# A nanobody against the S1 domain of a polynucleotide phosphorylase

The target was the S1 motif domain of polyribonucleotide nucleotidyltransferase (polynucleotide phosphorylase), an RNA-degrading enzyme, from Thermosipho melanesiensis.

Target sequence: GDMFEGKITRIEPYGLFVELMPGKIGLAHSSKLGNDSKEFRKKYKVGDVIKVVVVNIDDSGRIQLGKA

The binder was a 125-residue nanobody with this starting sequence: QVQLVESGGGLVQAGGSLRLSCAASGFTFDDYYMAWFRRAPGKEREFVAAISSSGGSTYYADSVKGRFTISRDHAKNTVSLQMNSLRPEDTAVYYCAAVLYPVGDLRDEKGWDYWGQGTRVTVSA

Co-folded model of the target and the binder:
């Protein structure tokens, strides 16, 4: 549930990779982007700051994000 | 087939310097994050340094900040670790690692997909 202003490090058809703090990167899957889920690739660029929340951290340490 | 091959290890006196190199093949080097980890005798493997795919971001363990420098050479497909002001505590096998899309904590060895066999560094008093 923590909220972060993270920097987009990579954009893929399935979502946004966002660096929350140095060395901690999460994935905001397109399904977690709300109204942006279909158009996020046109809306965002690498380097943009986006407000996200931590939805889950799995057993492998992967950080799942959603739009805040 | 992915290969990571480390070199440059050896014996050095405390206060000295070594430069490690990791030659990468079998993947598009420019797209990968690269890292160095190390395993000291009797200890678990620990993070040393990482560098983003572009080379624009670098990350260091607190124990090596100011002494070690990670760099990458996209023309040669190599990542290097310049190690200065070496201490006996830096004695370890040093491993090169790679991952395409890091998700999670870069300092966690579980986040890295490919590993080299390691190069031994011994720092004598």
């Amino acid at each position: 549930g923590d909220m972060f202003e993270g920097k987009i490090t990579r954009i893929e058809p399935y979502g946004l990779f966002v660096e929350l703090m140095p060395g901690k990167i999460g994935l905001a899957h397109s399904s977690k982007l709300g109204n942006d889920s279909k158009e996020f690739r046109k809306k965002y660029k690498v380097g943009d700051v986006i407000k996200v929340v931590v939805v889950n951290i799995d057993d492998s340490g992967r950080i799942q994000l959603g739009k805040a | 087939q992915v290969q990571l091959v480390e070199s440059g290890g050896g014996l050095v006196q405390a206060g000295g310097s070594l430069r490690l190199s990791c030659a990468a093949s079998g993947f598009t080097f420019d797209d990968y994050y690269m890292a160095w980890f190390r395993r000291a005798p009797g200890k678990e493997r620990e993070f040393v340094a990482a560098i983003s795919s572009s080379g624009g971001s670098t990350y260091y363990a607190d124990s090596v900040k100011g002494r070690f420098t990670i760099s990458r050479d996209h023309a040669k497909n190599t990542v290097s670790l310049q190690m200065n002001s070496l201490r006996p505590e830096d004695t370890a096998v040093y491993y090169c690692a790679a991952v395409l899309y890091p998700v999670g904590d870069l300092r966690d060895e579980k986040g890295w997909d490919y590993w080299g066999q390691g190069t031994r560094v011994t720092v004598s008093a």

Residues are numbered sequentially along each chain, without an antibody numbering scheme. The site on the target lay mainly on strands, with nonpolar Phe17, Ile25, Leu27 and Ile63 alongside charged Arg10, Glu12, Glu19 and Arg62, and extended into loops such as that bearing Pro22 and Gly23. The nanobody met it chiefly through its third complementarity-determining region, CDR3.

Nothing was measured: every structure and every effect on binding was predicted by a model. Each variant was made from, and compared with, the best design so far, called the incumbent.

## 1. P102L + D105T

In the starting CDR3, Pro102 rested on target Ile25 and Asp105 lay against target Lys24. The P102L + D105T variant was predicted to perform far worse than the incumbent. No reliable binding mode emerged, so contacts could not explain the loss, and neither change could be blamed alone.

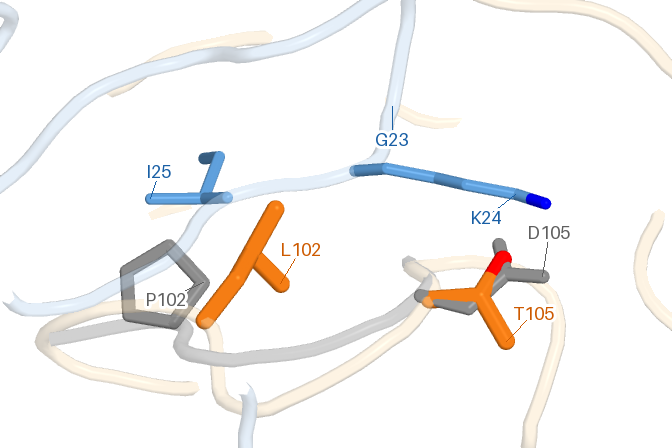
P102L + D105T laid onto the earlier design's pose, with old side chains in gray, new ones in orange, and target Gly23, Lys24 and Ile25 in blue. Dashes in these pictures mark polar contacts in a single prediction; the text follows the consensus of the predictions, so the two can differ.

## 2. L106V

Leu106 of CDR3 touched target Gly23, and their backbones were hydrogen-bonded. The prediction for L106V was essentially unchanged binding, and leucine stayed. Valine preserved these contacts, probably because a bond between backbones asks little of the side chain.

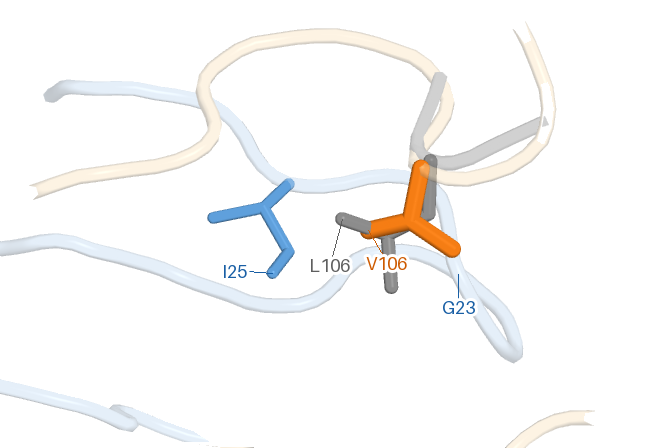
L106V with target Gly23 and Ile25.

## 3. P102A + V103Q

Binder Pro102 sat on target Ile25, while its neighbor Val103 nestled among target Phe17, Gly26, Leu27, Arg62 and Ile63. The computed verdict on P102A + V103Q was beneficial, and this variant became the incumbent.

Binder Ala102 only grazed target Phe17 and Ile25. The new glutamine lay against target Phe17, Gly26 and Arg62 and hydrogen-bonded to the backbone of Ile63. An amide can satisfy a strand's exposed backbone as valine cannot, a plausible source of the gain, although this variant did not separate the changes.

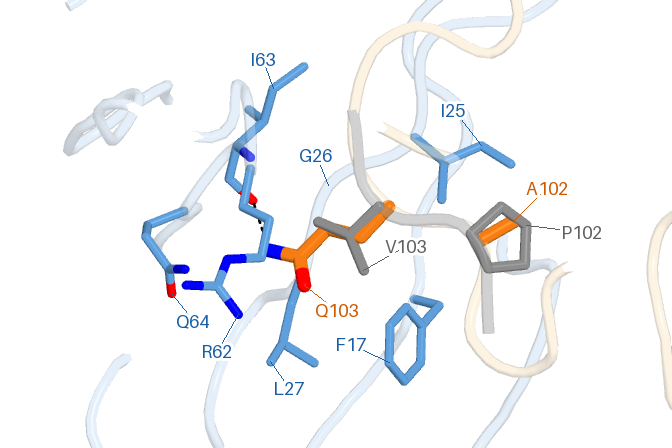
P102A + V103Q with target Phe17, Ile25, Gly26, Arg62 and Ile63.

## 4. L100E

Leu100 of CDR3 made only glancing contact with target Arg10. Introduced into the incumbent, L100E produced a predicted gain in binding and was carried forward. Binder Glu100 hydrogen-bonded to that arginine through its own backbone. A negative charge near the arginine may also have helped, though no salt bridge appeared.

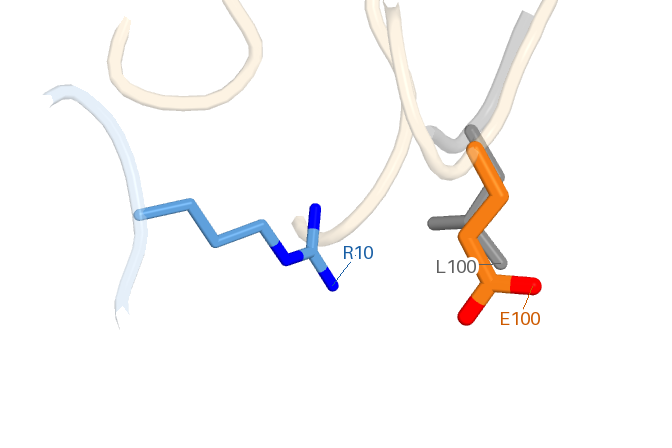
L100E with target Arg10.

## 5. Y59Q + Q103Y

Tyr59 of CDR2 hydrogen-bonded to target Glu19 and covered Pro22 and Gly23, while binder Gln103 held the backbone of target Ile63. Against the target, Y59Q + Q103Y was modelled as far inferior to the incumbent and was dropped. The variant could not be placed with confidence. Both changes removed hydrogen-bonding side chains, but their separate costs were unresolved.

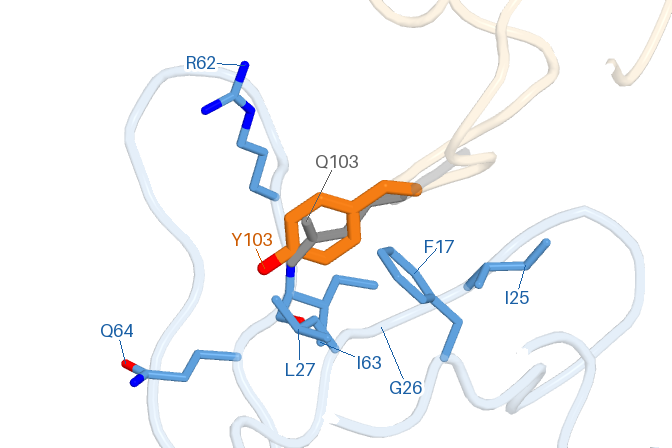
The Q103Y change of this variant, with target Phe17, Gly26, Arg62 and Ile63.

## 6. Q103V

Besides its bond to target Ile63, binder Gln103 contacted target Gly26 and Arg62. Restoring the original valine with Q103V was predicted to reduce binding greatly, so glutamine remained. Valine touched target Phe17 and Gly26 but lost the hydrogen bond. This single change showed that glutamine mattered in the modelled incumbent, most likely through its reach and polar tip.

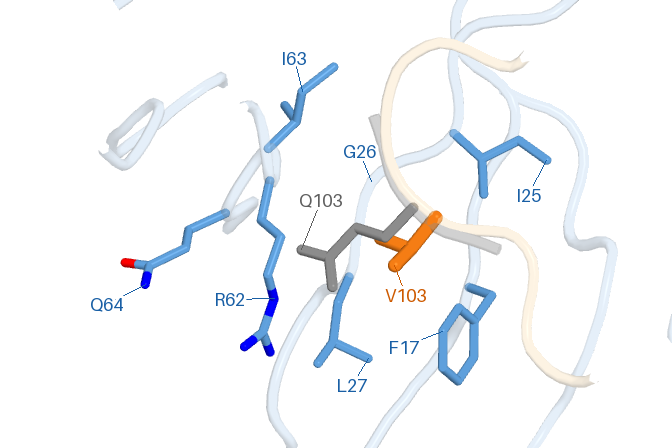
Q103V with target Phe17, Gly26, Arg62 and Ile63.

## 7. G104R

Gly104 of CDR3 paired with target Ile25 through a hydrogen bond between backbones. The model judged G104R strongly detrimental, and it was not kept. The bond survived, and the arginine reached target Gly61 and Arg62 and hydrogen-bonded to the backbone of Ser60. Repulsion from target Arg62, or the strain of fitting a side chain where there had been none, may have outweighed the added contacts.

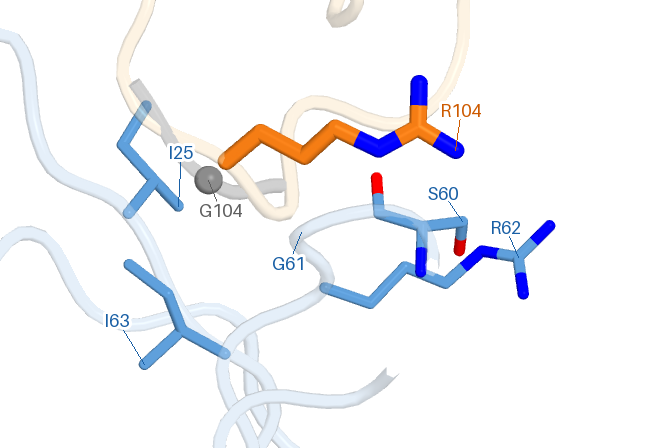
G104R with target Ile25, Ser60, Gly61 and Arg62.

## 8. Y33L + Y101K

Tyr33 of CDR1 leaned on target Ile25, and Tyr101 of CDR3 spread across target Arg10, Glu12 and Phe17. Together, Y33L + Y101K produced a large loss in predicted binding, and both tyrosines stayed. No dependable complex was obtained. Losing aromatic surface or bringing lysine near target Arg10 could each have contributed.

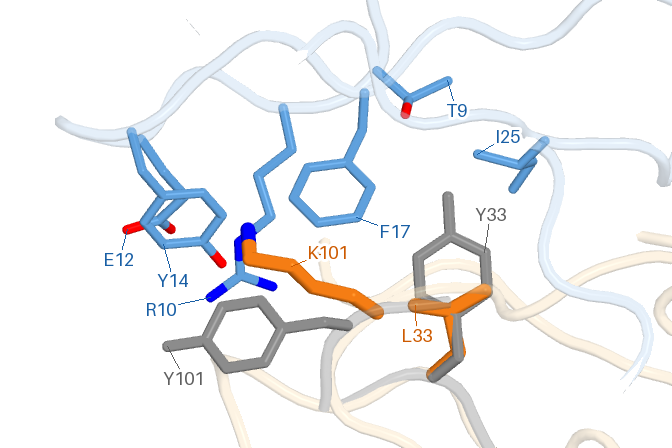
Y33L + Y101K laid onto the earlier design's pose, with target Arg10, Glu12, Phe17 and Ile25.

## 9. Y33F + Y101W

The same binder tyrosines, one on target Ile25 and the other on target Arg10, Glu12 and Phe17, were exchanged for other aromatics. The Y33F + Y101W variant was computed to perform far worse than the incumbent and was set aside. Both rings kept their partners, and binder Gln103 gained contact with target Leu27, so the contacts did not explain the result. Tryptophan's bulk and the missing hydroxyl at binder position 33 were both possible causes.

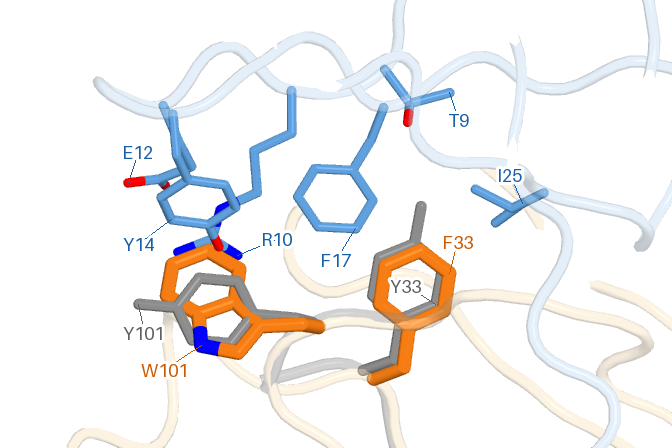
Y33F + Y101W with target Arg10, Glu12, Phe17 and Ile25.

## 10. S53Q

Ser53 of CDR2 scarcely reached target Arg10. S53Q was predicted to do little to binding, and serine was retained. Glutamine merely brushed target Thr9 and Arg10, suggesting that its extra length found nothing firm to hold.

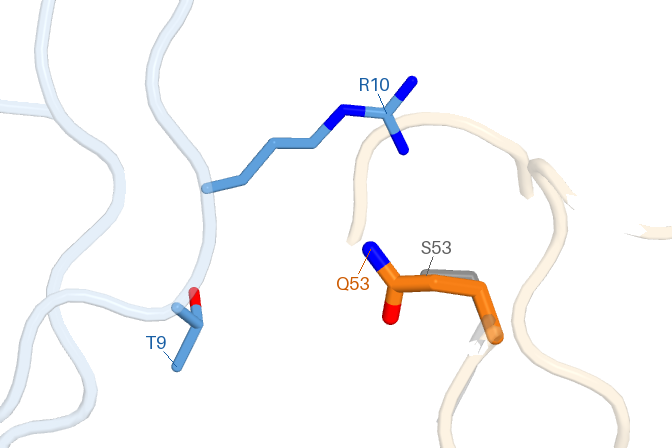
S53Q with target Thr9 and Arg10.

## 11. A102W

Ala102 of CDR3 was in faint contact with target Phe17 and Ile25. The computed verdict on A102W was heavily detrimental, and the incumbent stood. Tryptophan pressed on target Ile25, and binder Gln103 added packing against target Leu27 and Ile63. These contacts gave no reason for the loss, though so large and rigid a ring may have strained the loop.

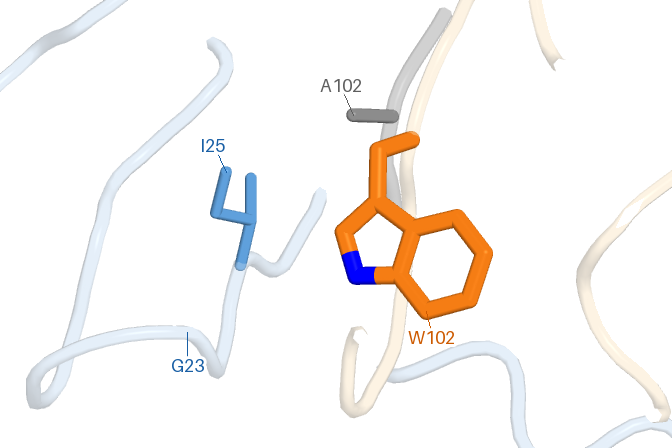
A102W with target Gly23 and Ile25.

## 12. Q103S

Binder Gln103 ran past target Gly26 and Arg62 to the backbone of Ile63. Introduced into the incumbent, Q103S produced a predicted loss in binding and was not adopted. Serine hydrogen-bonded to the backbone of target Ile25 instead and gave up the packing. The substitute bond may explain why the penalty was milder than with valine.

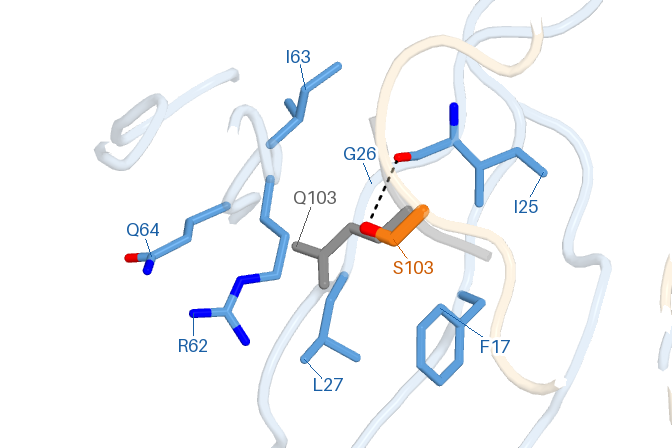
Q103S with target Ile25, Gly26, Arg62 and Ile63.

## 13. A102L

Binder Ala102 still only skimmed target Phe17 and Ile25. The A102L variant was predicted to perform better than the incumbent and replaced it. Leucine settled on target Ile25, and binder Gln103 gained packing against target Leu27 and Ile63.

Tryptophan had given the same contacts, so the difference probably lay in fit, with the smaller, more flexible leucine filling the space without crowding it. Leucine had also occupied this position in variant 1, which suggested that the earlier loss arose from D105T or from the different neighboring residues.

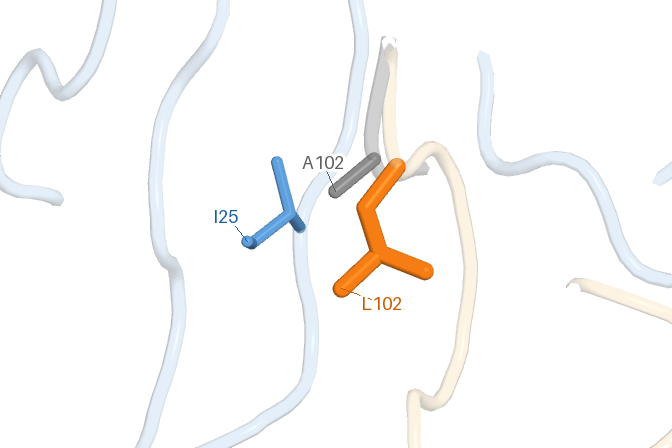
A102L with target Ile25.

## 14. Y59L + Q103T

Binder Tyr59 engaged target Glu19, Pro22 and Gly23, and binder Gln103 now fitted among target Gly26, Leu27, Arg62 and Ile63. The prediction for Y59L + Q103T was sharply reduced binding, and neither change was kept. The variant's position on the target was uncertain. Leucine lacks tyrosine's hydroxyl and threonine lacks glutamine's reach, so either or both could have been responsible.

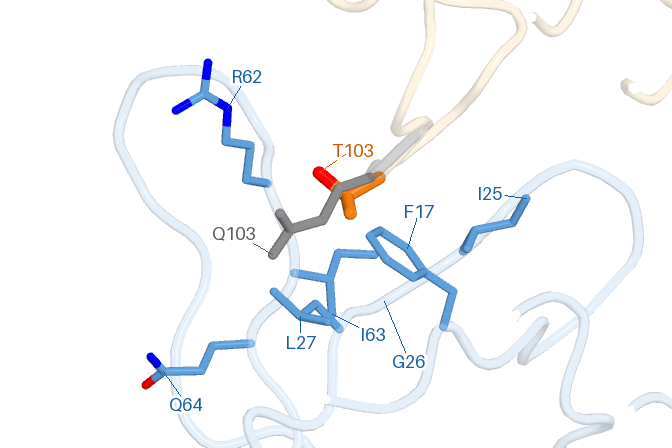
The Q103T change of this variant, with target Gly26, Leu27, Arg62 and Ile63.

## 15. Q103Y + K110R

In CDR3, Gln103 bonded to the backbone of target Ile63, while Lys110 lightly touched target Asp59 and Ser60. The model rated Q103Y + K110R severely detrimental, leaving the incumbent in place. Tyrosine contacted target Phe17, Gly26, Leu27, Arg62 and Ile63 without the hydrogen bond. The new arginine bonded to the backbone of target Asp59 and lay against Ser60. Any benefit from it was apparently outweighed, but its own effect was not isolated.

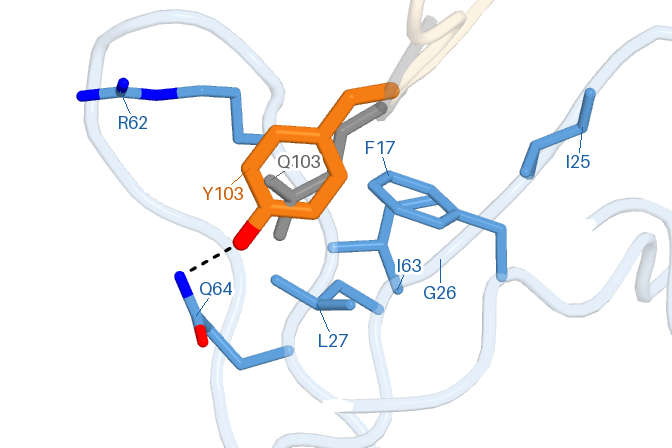
The Q103Y change of this variant, with target Phe17, Leu27, Arg62 and Ile63.

## 16. Y101F

Binder Tyr101 lay across target Arg10, Glu12 and Phe17. Placed in the incumbent, Y101F produced no net change in predicted binding, and tyrosine stayed. Phenylalanine met the same residues. The tyrosine's hydrogen bonds to target Arg10 and Glu12 in the starting design were already absent from the incumbent, so the ring seemed to matter more than the hydroxyl.

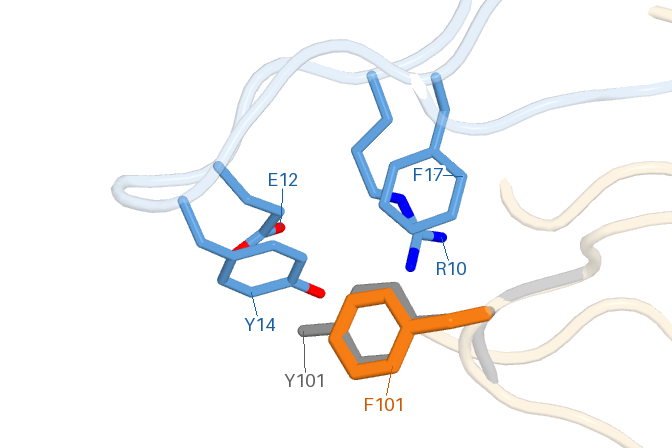
Y101F with target Arg10, Glu12 and Phe17.

## 17. G104A

Binder Gly104 was joined backbone to backbone with target Ile25, and G104A added a methyl group there. The variant was predicted to perform far worse than the incumbent and was discarded. It gave no trustworthy pose to inspect. Because small, neutral alanine fared badly, as arginine had, charge alone could not account for both. The position probably required glycine's small size or backbone freedom.

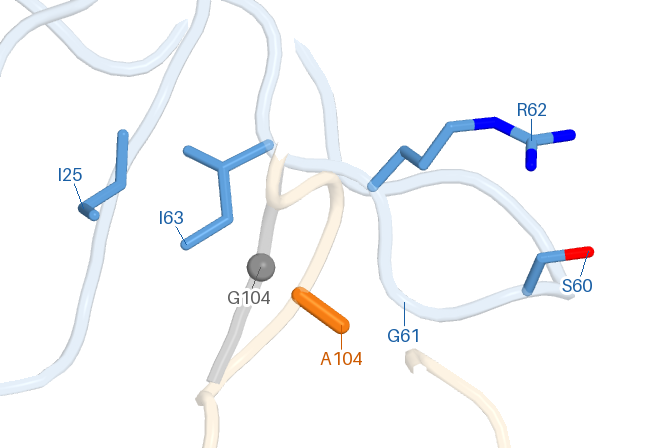
G104A laid onto the earlier design's pose, with target Ile25, Gly61 and Arg62.

## 18. Q103Y

Binder Gln103, which contacted target Gly26, Leu27 and Arg62 and bonded to the Ile63 backbone, was now changed to tyrosine alone. Q103Y was predicted to weaken binding greatly, and glutamine was retained. The ring kept those neighbors and added target Phe17, but lost the hydrogen bond. Broader packing apparently could not replace it, and this change may have sufficed for the losses in variants 5 and 15.

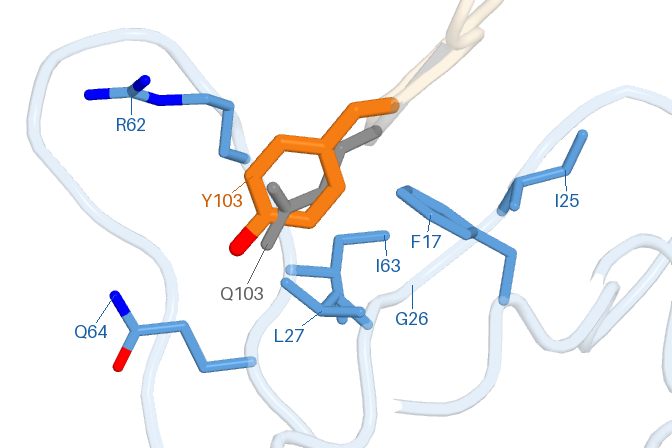
Q103Y with target Phe17, Gly26, Leu27, Arg62 and Ile63.

## What the target wanted from a binder

The best design was variant 13, which differed from the start by L100E + P102L + V103Q. It was predicted to bind far better than the start, and its interface was modelled with confidence.

Final sequence: QVQLVESGGGLVQAGGSLRLSCAASGFTFDDYYMAWFRRAPGKEREFVAAISSSGGSTYYADSVKGRFTISRDHAKNTVSLQMNSLRPEDTAVYYCAAVEYLQGDLRDEKGWDYWGQGTRVTVSA

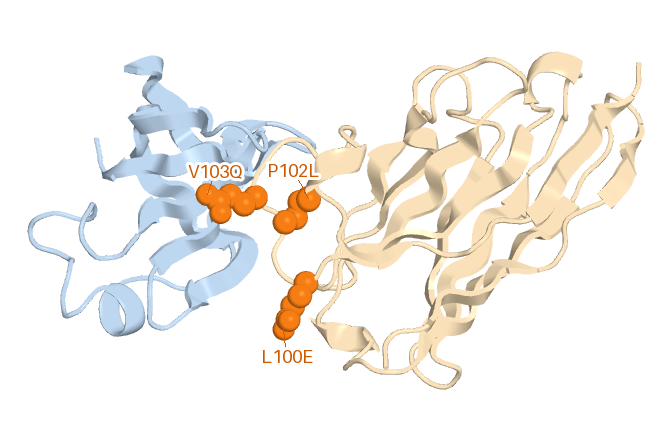
The whole final complex, with the target in pale blue, the binder in pale orange, and side chains that differ from the start as orange spheres.

The predictions favored a CDR3 that recognized the target's backbone. Binder Gln103 reached the main chain of target Ile63, while binder Gly104, Leu106 and Arg107 bonded to that of target Ile25, Gly23 and Pro22, respectively. Around this core they favored glutamate at binder position 100 near target Arg10, tyrosine or phenylalanine at 101, and a medium-sized aliphatic side chain, leucine, at 102 against target Ile25.

Binder Tyr33, Tyr59 and Asp105 contacted target Ile25, Glu19 and Lys24, respectively, and appeared worth keeping, although each was changed only alongside another residue. Binder Ser53 and the backbone of Asp31 hydrogen-bonded to target Arg10 in the final model. Glutamine at binder position 53 and valine at 106 had been tolerated without predicted benefit.

The predictions disfavored tryptophan at binder position 102, valine, serine or tyrosine at 103, and either a small or a large side chain at 104. Several of those changes added contacts, so the modelled site appeared to reward matched size and well-placed hydrogen bonds more than the extent of contact.